The nanobody covered a patch of serine O-acetyltransferase, from a bacterium of the Terrabacteria group, that consisted almost entirely of loops. Aspartates and glutamates were scattered across it, among a few amide and hydrophobic side chains. All structures and outcomes here were predicted by computation, and none was checked at the bench.

The target sequence: MTMAEKDKTDTSNYTWRELVAGDIAVWLKIWKPGWTPAQGIQLKDAVRLTWNYTGLRATLLYRLSHHLWLKHIPVLPGILTRLNITLHGFDVPCIVKIGPGLYVPHPVGTVIMAQEIGANVTLISGITIGMRNEPDFPLIGNNVFIGAGARVLGNLVIGDNVNIGANAVVVKDIPANCTAVGIPAKILANQA

The starting nanobody: QVQLQESGGGLVMTGGSLRLSCAVSGRTDILKVVAWFRQAPGKEREFVSGMILAAGSTYSADSVKDRFTISRDKTKNTVYLQMNSLKPEDTAVYYCAAASRFRLDRRRSPELYNYWGQGTQVTVSS

Predicted starting complex, target first:
Amino acid sequence: MTMAEKDKTDTSNYTWRELVAGDIAVWLKIWKPGWTPAQGIQLKDAVRLTWNYTGLRATLLYRLSHHLWLKHIPVLPGILTRLNITLHGFDVPCIVKIGPGLYVPHPVGTVIMAQEIGANVTLISGITIGMRNEPDFPLIGNNVFIGAGARVLGNLVIGDNVNIGANAVVVKDIPANCTAVGIPAKILANQA
Amino acid sequence: QVQLQESGGGLVMTGGSLRLSCAVSGRTDILKVVAWFRQAPGKEREFVSGMILAAGSTYSADSVKDRFTISRDKTKNTVYLQMNSLKPEDTAVYYCAAASRFRLDRRRSPELYNYWGQGTQVTVSS
């Protein structure tokens, strides 16, 4: 679904299991050839992927911290957030809402503070999503790809199906279905 | 600064249609969102419909979502509110509002919007 077709600001509610399953499914689609969602997620695959890949561990630890935050558990969500920084270099506060299918193959050096991040977002490595000059944060849509070393800074909107090039510095809104590259980032032609 | 000018209000019969226009001028490059609000006599200003300019996505109050449509003409820097199947309850002064900051949790709140037009009266008679 696109932001234009639904009131995306009336955020959809995913269950804990849907979020976790969605994240594991992305890893299975990439690392287990021929796997399809109809086959379901086998526990041994989930355990193996989580053991082998720092990115999935970091993502699931964030998911747990956010889940406990929603359950109003005191203290523990903050501890898990700090643990994620120490173990994985992945700095995502428990309060940030992120849709299912988050793919973070290399979490180290990634800092995320956003108003909301949609479904099926890829964060490659060493990414900063956060404020610029004021305590205002980005809104990021669905199916967004953010390349290694990119910075997405300020009160801006990243539309659905956007690709952000490696090391790009994004300080302005990016319309849906566009690719942005460079420092400062500029929208490439013919991306409508 | 940013200036907003509404037009298109008037008197219409129940079941009729109107299209409101909001001409946006000045520093339009800083704007993140444009929305329509309305205020009936003796009532609080209420949110009607809004658009996130960069994404083109829209959001509307439940009471109007099937009848009102917000749209934009980028070449004219004009935002429209198409109002169909009008009811007497829709009678109000309609305001165009814009904000240079976007907050997802405040998008329907008048406090988010820092630029306002003067308003245009819409009257729906029986």
């Amino acid at each position: 679904m696109t932001m234009a077709e639904k009131d995306k600001t009336d955020t959809s509610n995913y269950t804990w299991r849907e979020l976790v399953a969605g994240d594991i499914a992305v890893w299975l689609k990439i690392w287990k050839p021929g796997w399809t969602p109809a086959q379901g997620i086998q526990l041994k695959d989930a355990v193996r992927l989580t053991w082998n890949y720092t990115g999935l561990r970091a993502t699931l630890l964030y998911r747990l911290s956010h889940h406990l935050w929603l359950k109003h558990i005191p203290v523990l969500p903050g501890i898990l957030t700090r643990l994620n920084i120490t173990l994985h270099g992945f700095d995502v506060p428990c309060i940030v809402k992120i849709g299912p299918g988050l793919y973070v193959p290399h979490p180290v050096g990634t800092v995320i503070m956003a108003q909301e991040i949609g479904a099926n977002v890829t964060l490659i490595s060493g990414i900063t999503i956060g404020m610029r000059n004021e305590p205002d944060f980005p809104l990021i849509g669905n199916n967004v790809f953010i390349g290694a070393g990119a910075r997405v800074l300020g009160n801006l909107v990243i539309g659905d199906n956007v690709n952000i090039g490696a090391n790009a510095v994004v300080v302005k809104d990016i319309p849906a279905n566009c690719t942005a590259v460079g420092i400062p980032a500029k929208i490439l032609a013919n991306q409508a | 600064q940013v200036q907003l000018q509404e037009s298109g209000g008037g008197l219409v019969m129940t079941g009729g249609s109107l299209r409101l226009s909001c001409a946006v001028s000045g520093r339009t490059d800083i704007l993140k969102v444009v929305a329509w609000f309305r205020q009936a006599p003796g009532k609080e200003r209420e949110f009607v419909s809004g658009m996130i300019l960069a994404a083109g996505s829209t959001y509307s109050a439940d009471s109007v979502k099937d009848r009102f449509t917000i749209s934009r003409d980028k070449t004219k820097n004009t935002v429209y509110l198409q109002m169909n199947s009008l009811k007497p309850e829709d009678t109000a002064v309609y305001y165009c509002a814009a904000a240079s900051r976007f907050r997802l949790d405040r998008r329907r709140s008048p406090e988010l919007y820092n630029y306002w037009g003067q308003g245009t009266q819409v009257t729906v008679s029986s």

Numbering runs sequentially along each chain and follows no antibody scheme. At the start, K32 in CDR1 paired with target D173, while I52 and A54 in CDR2 lay against target V157. CDR3 made salt bridges to target D10 and D136, and backbone hydrogen bonds to target Q115 and N155.

The first mutant was A55R/L104I. A55 in CDR2 only grazed target V157, and L104 in CDR3 rested on target E116, its backbone hydrogen-bonded to target Q115. The pair was predicted to boost binding and became the current lead. R55 stretched over target G141, V157 and G159 to form a salt bridge with D160. I104 kept the leucine's contacts, and binder K32 lost a hydrogen bond to the backbone of target N155. The arginine seemed the likelier contributor, although this mutant could not separate the two.

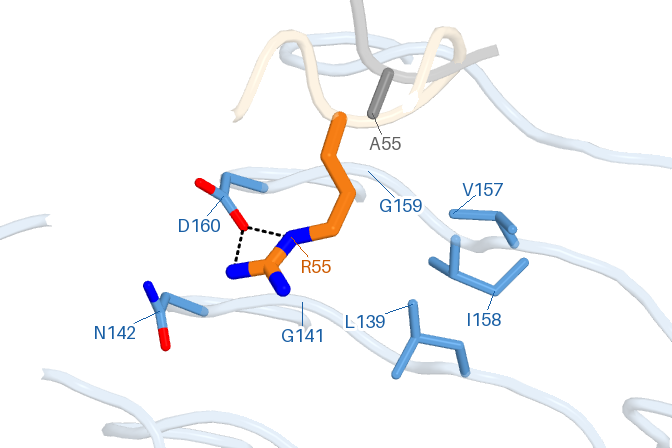
A55R beside target G141, V157, G159 and D160, with the old side chain in gray, the new one in orange and target residues in blue. In every panel, a dashed line is a polar contact in that particular model; only those that persist from model to model count as bonds in the text.

F102P replaced a CDR3 phenylalanine that leaned on target L139 and hydrogen-bonded through its backbone to target Q115 and N155. It ranked far worse than the current lead, and the complex could not be modelled reliably. Proline has neither an aromatic ring nor a backbone NH, so packing and hydrogen bonding may both have suffered.

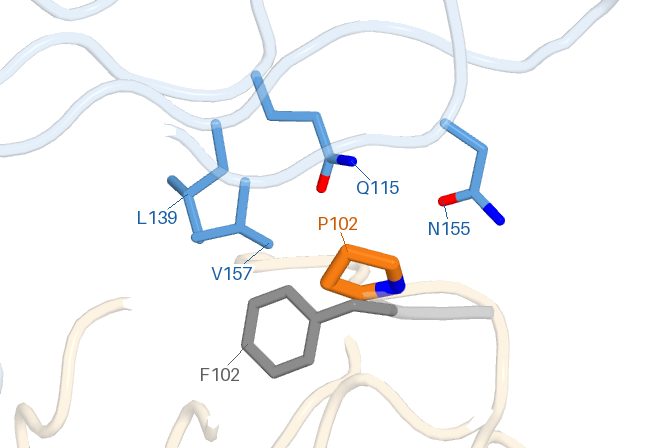
F102P with target Q115, L139, N155 and V157.

Next, R55L exchanged the arginine that spanned target G141, V157 and G159 and paired with D160. This was predicted to diminish binding. Leucine still covered V157 and G159, but the G141 contact and the salt bridge were gone, as was a backbone hydrogen bond between binder A54 and target A176. Hydrophobic contact alone apparently could not replace the arginine's reach and charge.

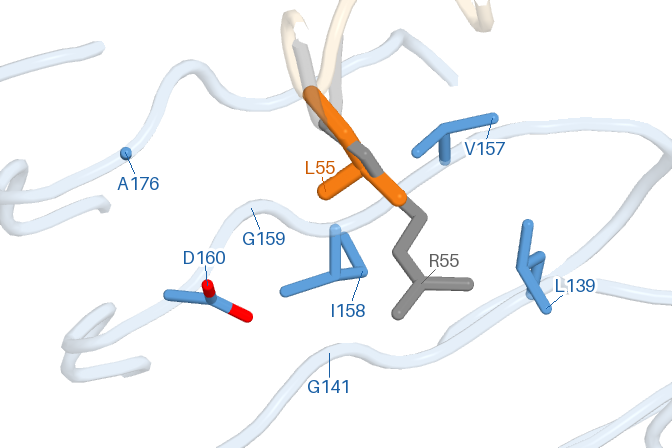
R55L near target G141, V157, G159 and D160.

S100Y/I104R altered a CDR3 serine that brushed target N155, along with the isoleucine against target Q115 and E116. The mutant ranked worse. Y100 gained no real contact. R104 added a salt bridge to E116 and a hydrogen bond to the backbone of target D10, but came close to the positive charge of target K97. Binder A54, R55 and R101 also lost their respective links to target A176, G159 and E134. Repulsion and these losses may have outweighed the new bonds, with either mutation potentially responsible.

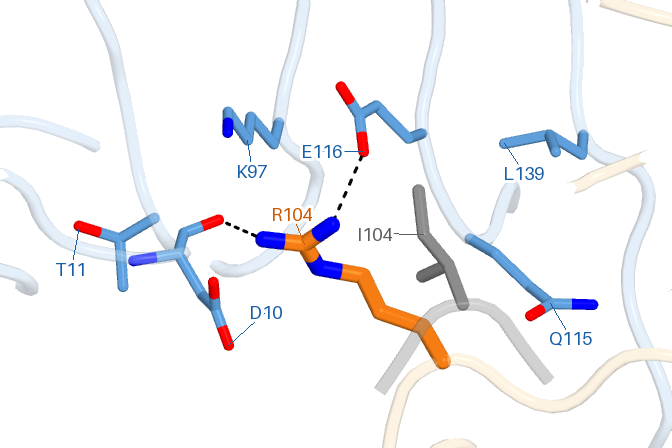
I104R among target D10, K97, Q115 and E116.

R101L removed a CDR3 arginine that bridged to target E134 and D136. Predicted binding was essentially unchanged, and the current lead was kept. L101 settled against target N155, while binder R103 picked up a salt bridge to D136, which probably compensated.

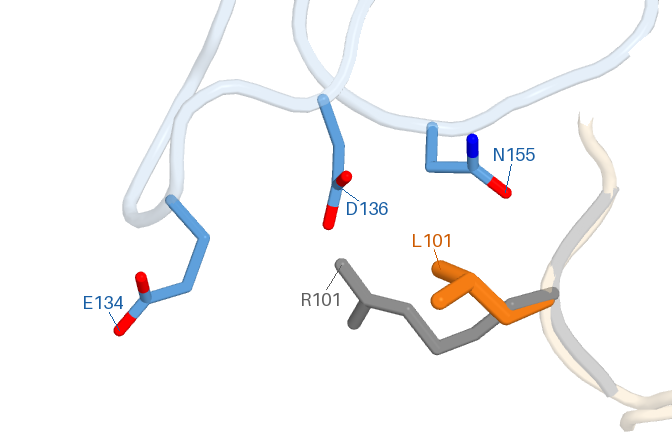
R101L with target E134, D136 and N155.

In CDR1, K32Y replaced the lysine that lay against target D173 and paired with its carboxylate. The mutation was predicted to diminish binding sharply, and no dependable binding geometry emerged. A bulky, neutral tyrosine cannot make that ion pair, which suggested that the lysine was an anchor.

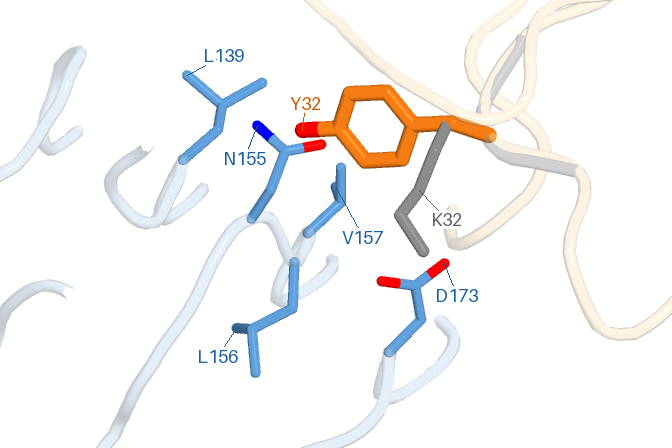
K32Y laid onto the earlier design's pose, near target N155, V157 and D173.

L31F/I104T changed a CDR1 leucine at the fringe of target D173 and the isoleucine resting on target E116. It ranked worse than the current lead. F31 found no lasting partner. T104 kept the backbone bond to target Q115 and added another hydrogen bond there, but no longer packed against E116. That may have been a poor trade, though the phenylalanine could also have been costly.

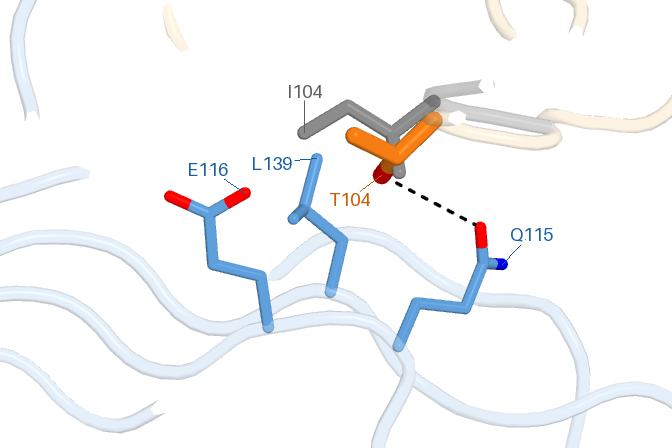
I104T beside target Q115, E116 and L139.

S100N modified only the serine that skimmed target N155. This mutant ranked far worse. N100 made a backbone hydrogen bond to N155, and the nanobody shifted. Binder R55 gained contacts with target L139 and N142, and binder S57 with target E116. However, binder K32 and I52 lost their packing on target D173 and V157, and binder A54 its bond to target A176. The new contacts were presumably worth less than those they displaced.

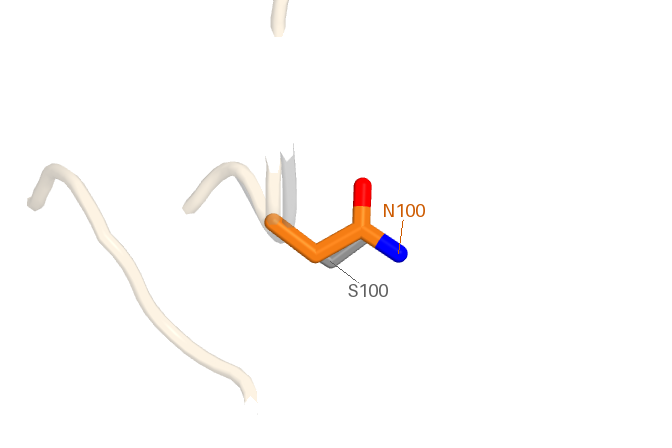
S100N, with the old binder laid onto the new pose.

T58K/I104H combined a mutation in CDR2, where the threonine scarcely reached target D7, with another replacement of the isoleucine on target E116. Together they were predicted to diminish binding. K58 made no stable contact, H104 hydrogen-bonded to E116 instead of packing on it, and binder R101 lost its bridge to target E134. Again a polar residue at 104 accompanied a decline, but again it had not been tested alone.

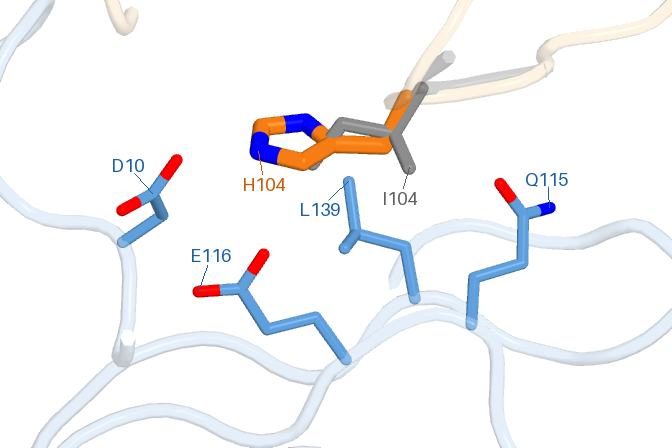
I104H with target D10, Q115, E116 and L139.

I30S/S100T involved a CDR1 isoleucine with no consistent target contact and the serine at the edge of target N155. It ranked better, and both mutations were carried forward. S30 stayed clear of the target, T100 still only grazed N155, and binder R101 lost its bridge to target E134. The contacts did not explain the gain.

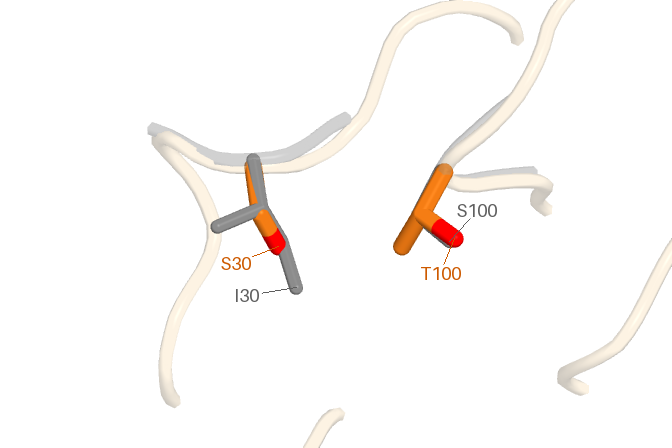
S100T and I30S, with no target residue near enough to draw.

G56F/F102N replaced a CDR2 glycine that had no regular partner and the phenylalanine on target L139, whose backbone bonded to target Q115 and N155. The result ranked far worse than the current lead, and the nanobody could not be placed with confidence. The resemblance to F102P pointed to the missing ring, although a bulky residue in place of glycine might also have distorted CDR2.

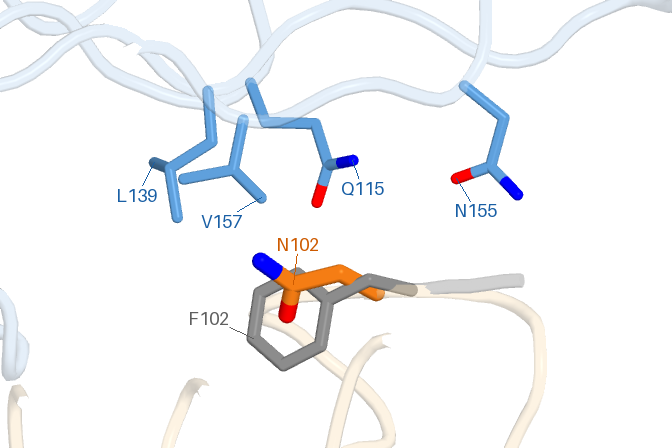
F102N near target Q115, L139, N155 and V157.

T58Q lengthened a threonine that now lightly brushed target K8, T9 and D10. It ranked about level with the current lead and was not adopted. Q58 held no persistent contact, consistent with a peripheral position.

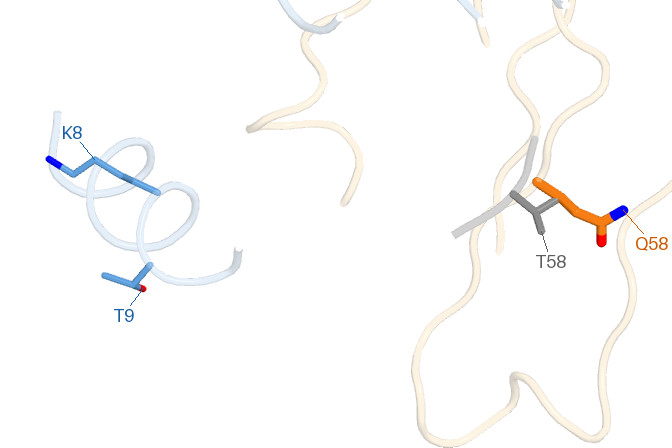
T58Q beside target K8 and T9.

Its neighbour was mutated in S57D, where the serine had no settled contact with the target. Aspartate was predicted to diminish binding. It sat close to target D160, the partner of binder R55, so repulsion between the carboxylates was the likely cause.

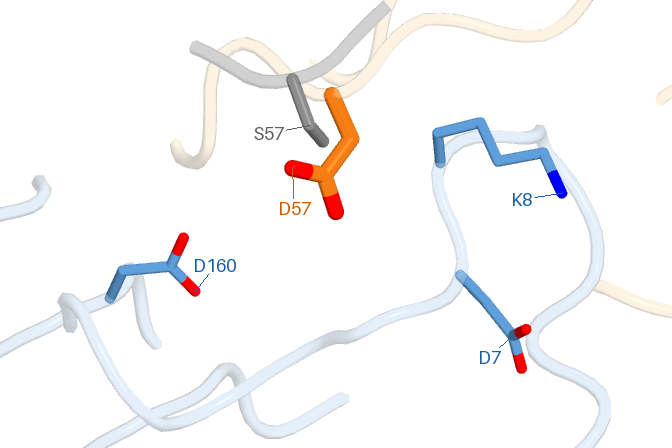
S57D with target D7, K8 and D160.

V33A trimmed a CDR1 valine that did not steadily touch the target. It was predicted to boost binding and became the current lead. A33 made no firm contact either, but the pose shifted and binder I104 came to rest on target T11. The effect was probably indirect, perhaps through the way the smaller side chain let the loops settle.

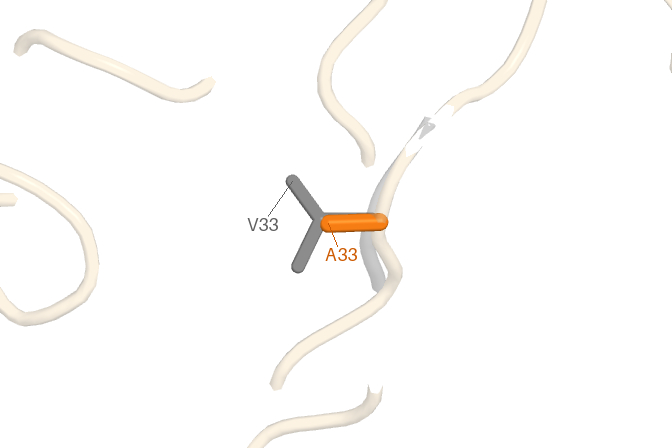
V33A, with no target residue close enough to show.

R55K/R108G changed the arginine paired with target D160 and a CDR3 arginine that had bridged to target D10 at the start but by now had no stable partner. The mutant ranked worse. K55 kept the salt bridge and the contacts with target G141 and V157, but not G159. G108 stayed off the target, the pose moved, and binder I104 left target T11. Lysine may have covered this surface less fully, or glycine may have loosened CDR3.

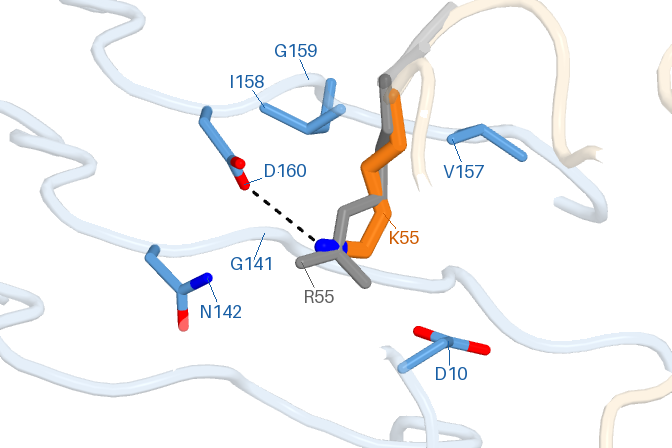
R55K among target G141, V157, G159 and D160.

The best design overall was therefore I30S/V33A/A55R/S100T/L104I. It ranked far better than the starting nanobody, and its interface was predicted with moderate confidence.

Its sequence: QVQLQESGGGLVMTGGSLRLSCAVSGRTDSLKAVAWFRQAPGKEREFVSGMILARGSTYSADSVKDRFTISRDKTKNTVYLQMNSLKPEDTAVYYCAAATRFRIDRRRSPELYNYWGQGTQVTVSS

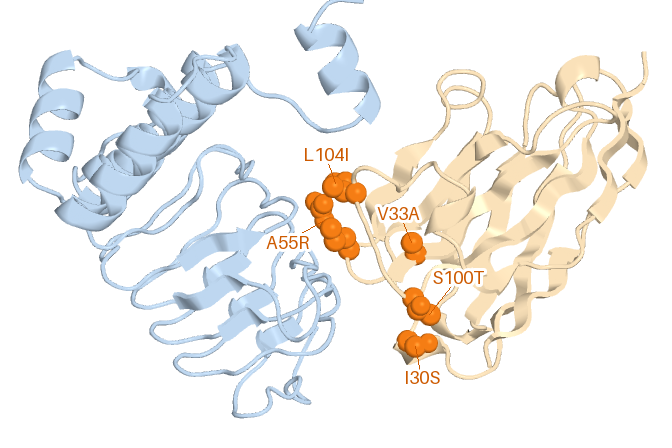
The final complex, with the target in pale blue, the binder in pale orange and side chains that differ from the start as orange spheres.

On this surface, the predictions favored long positive side chains placed against particular carboxylates: binder K32 at target D173, and binder R55 reaching across target V157 to D160. They also favored hydrophobic packing supported by backbone hydrogen bonds. Binder F102 lay on target L139 and bonded to Q115 and N155, while binder I52 and A54 covered target V157, with A54 bonded to target A176. An aliphatic residue appeared to suit binder position 104, though the evidence came only from double mutants. Small residues were favored at the margins, namely alanine at binder position 33 and, as a pair, serine at 30 with threonine at 100. Binder R101 and T58 each tolerated a substitution.

The predictions argued against giving up binder K32, R55 or F102, placing an acid near target D160, or putting asparagine at binder position 100. Extra hydrogen bonds and salt bridges were no guarantee of a better rank when existing packing was lost along the way.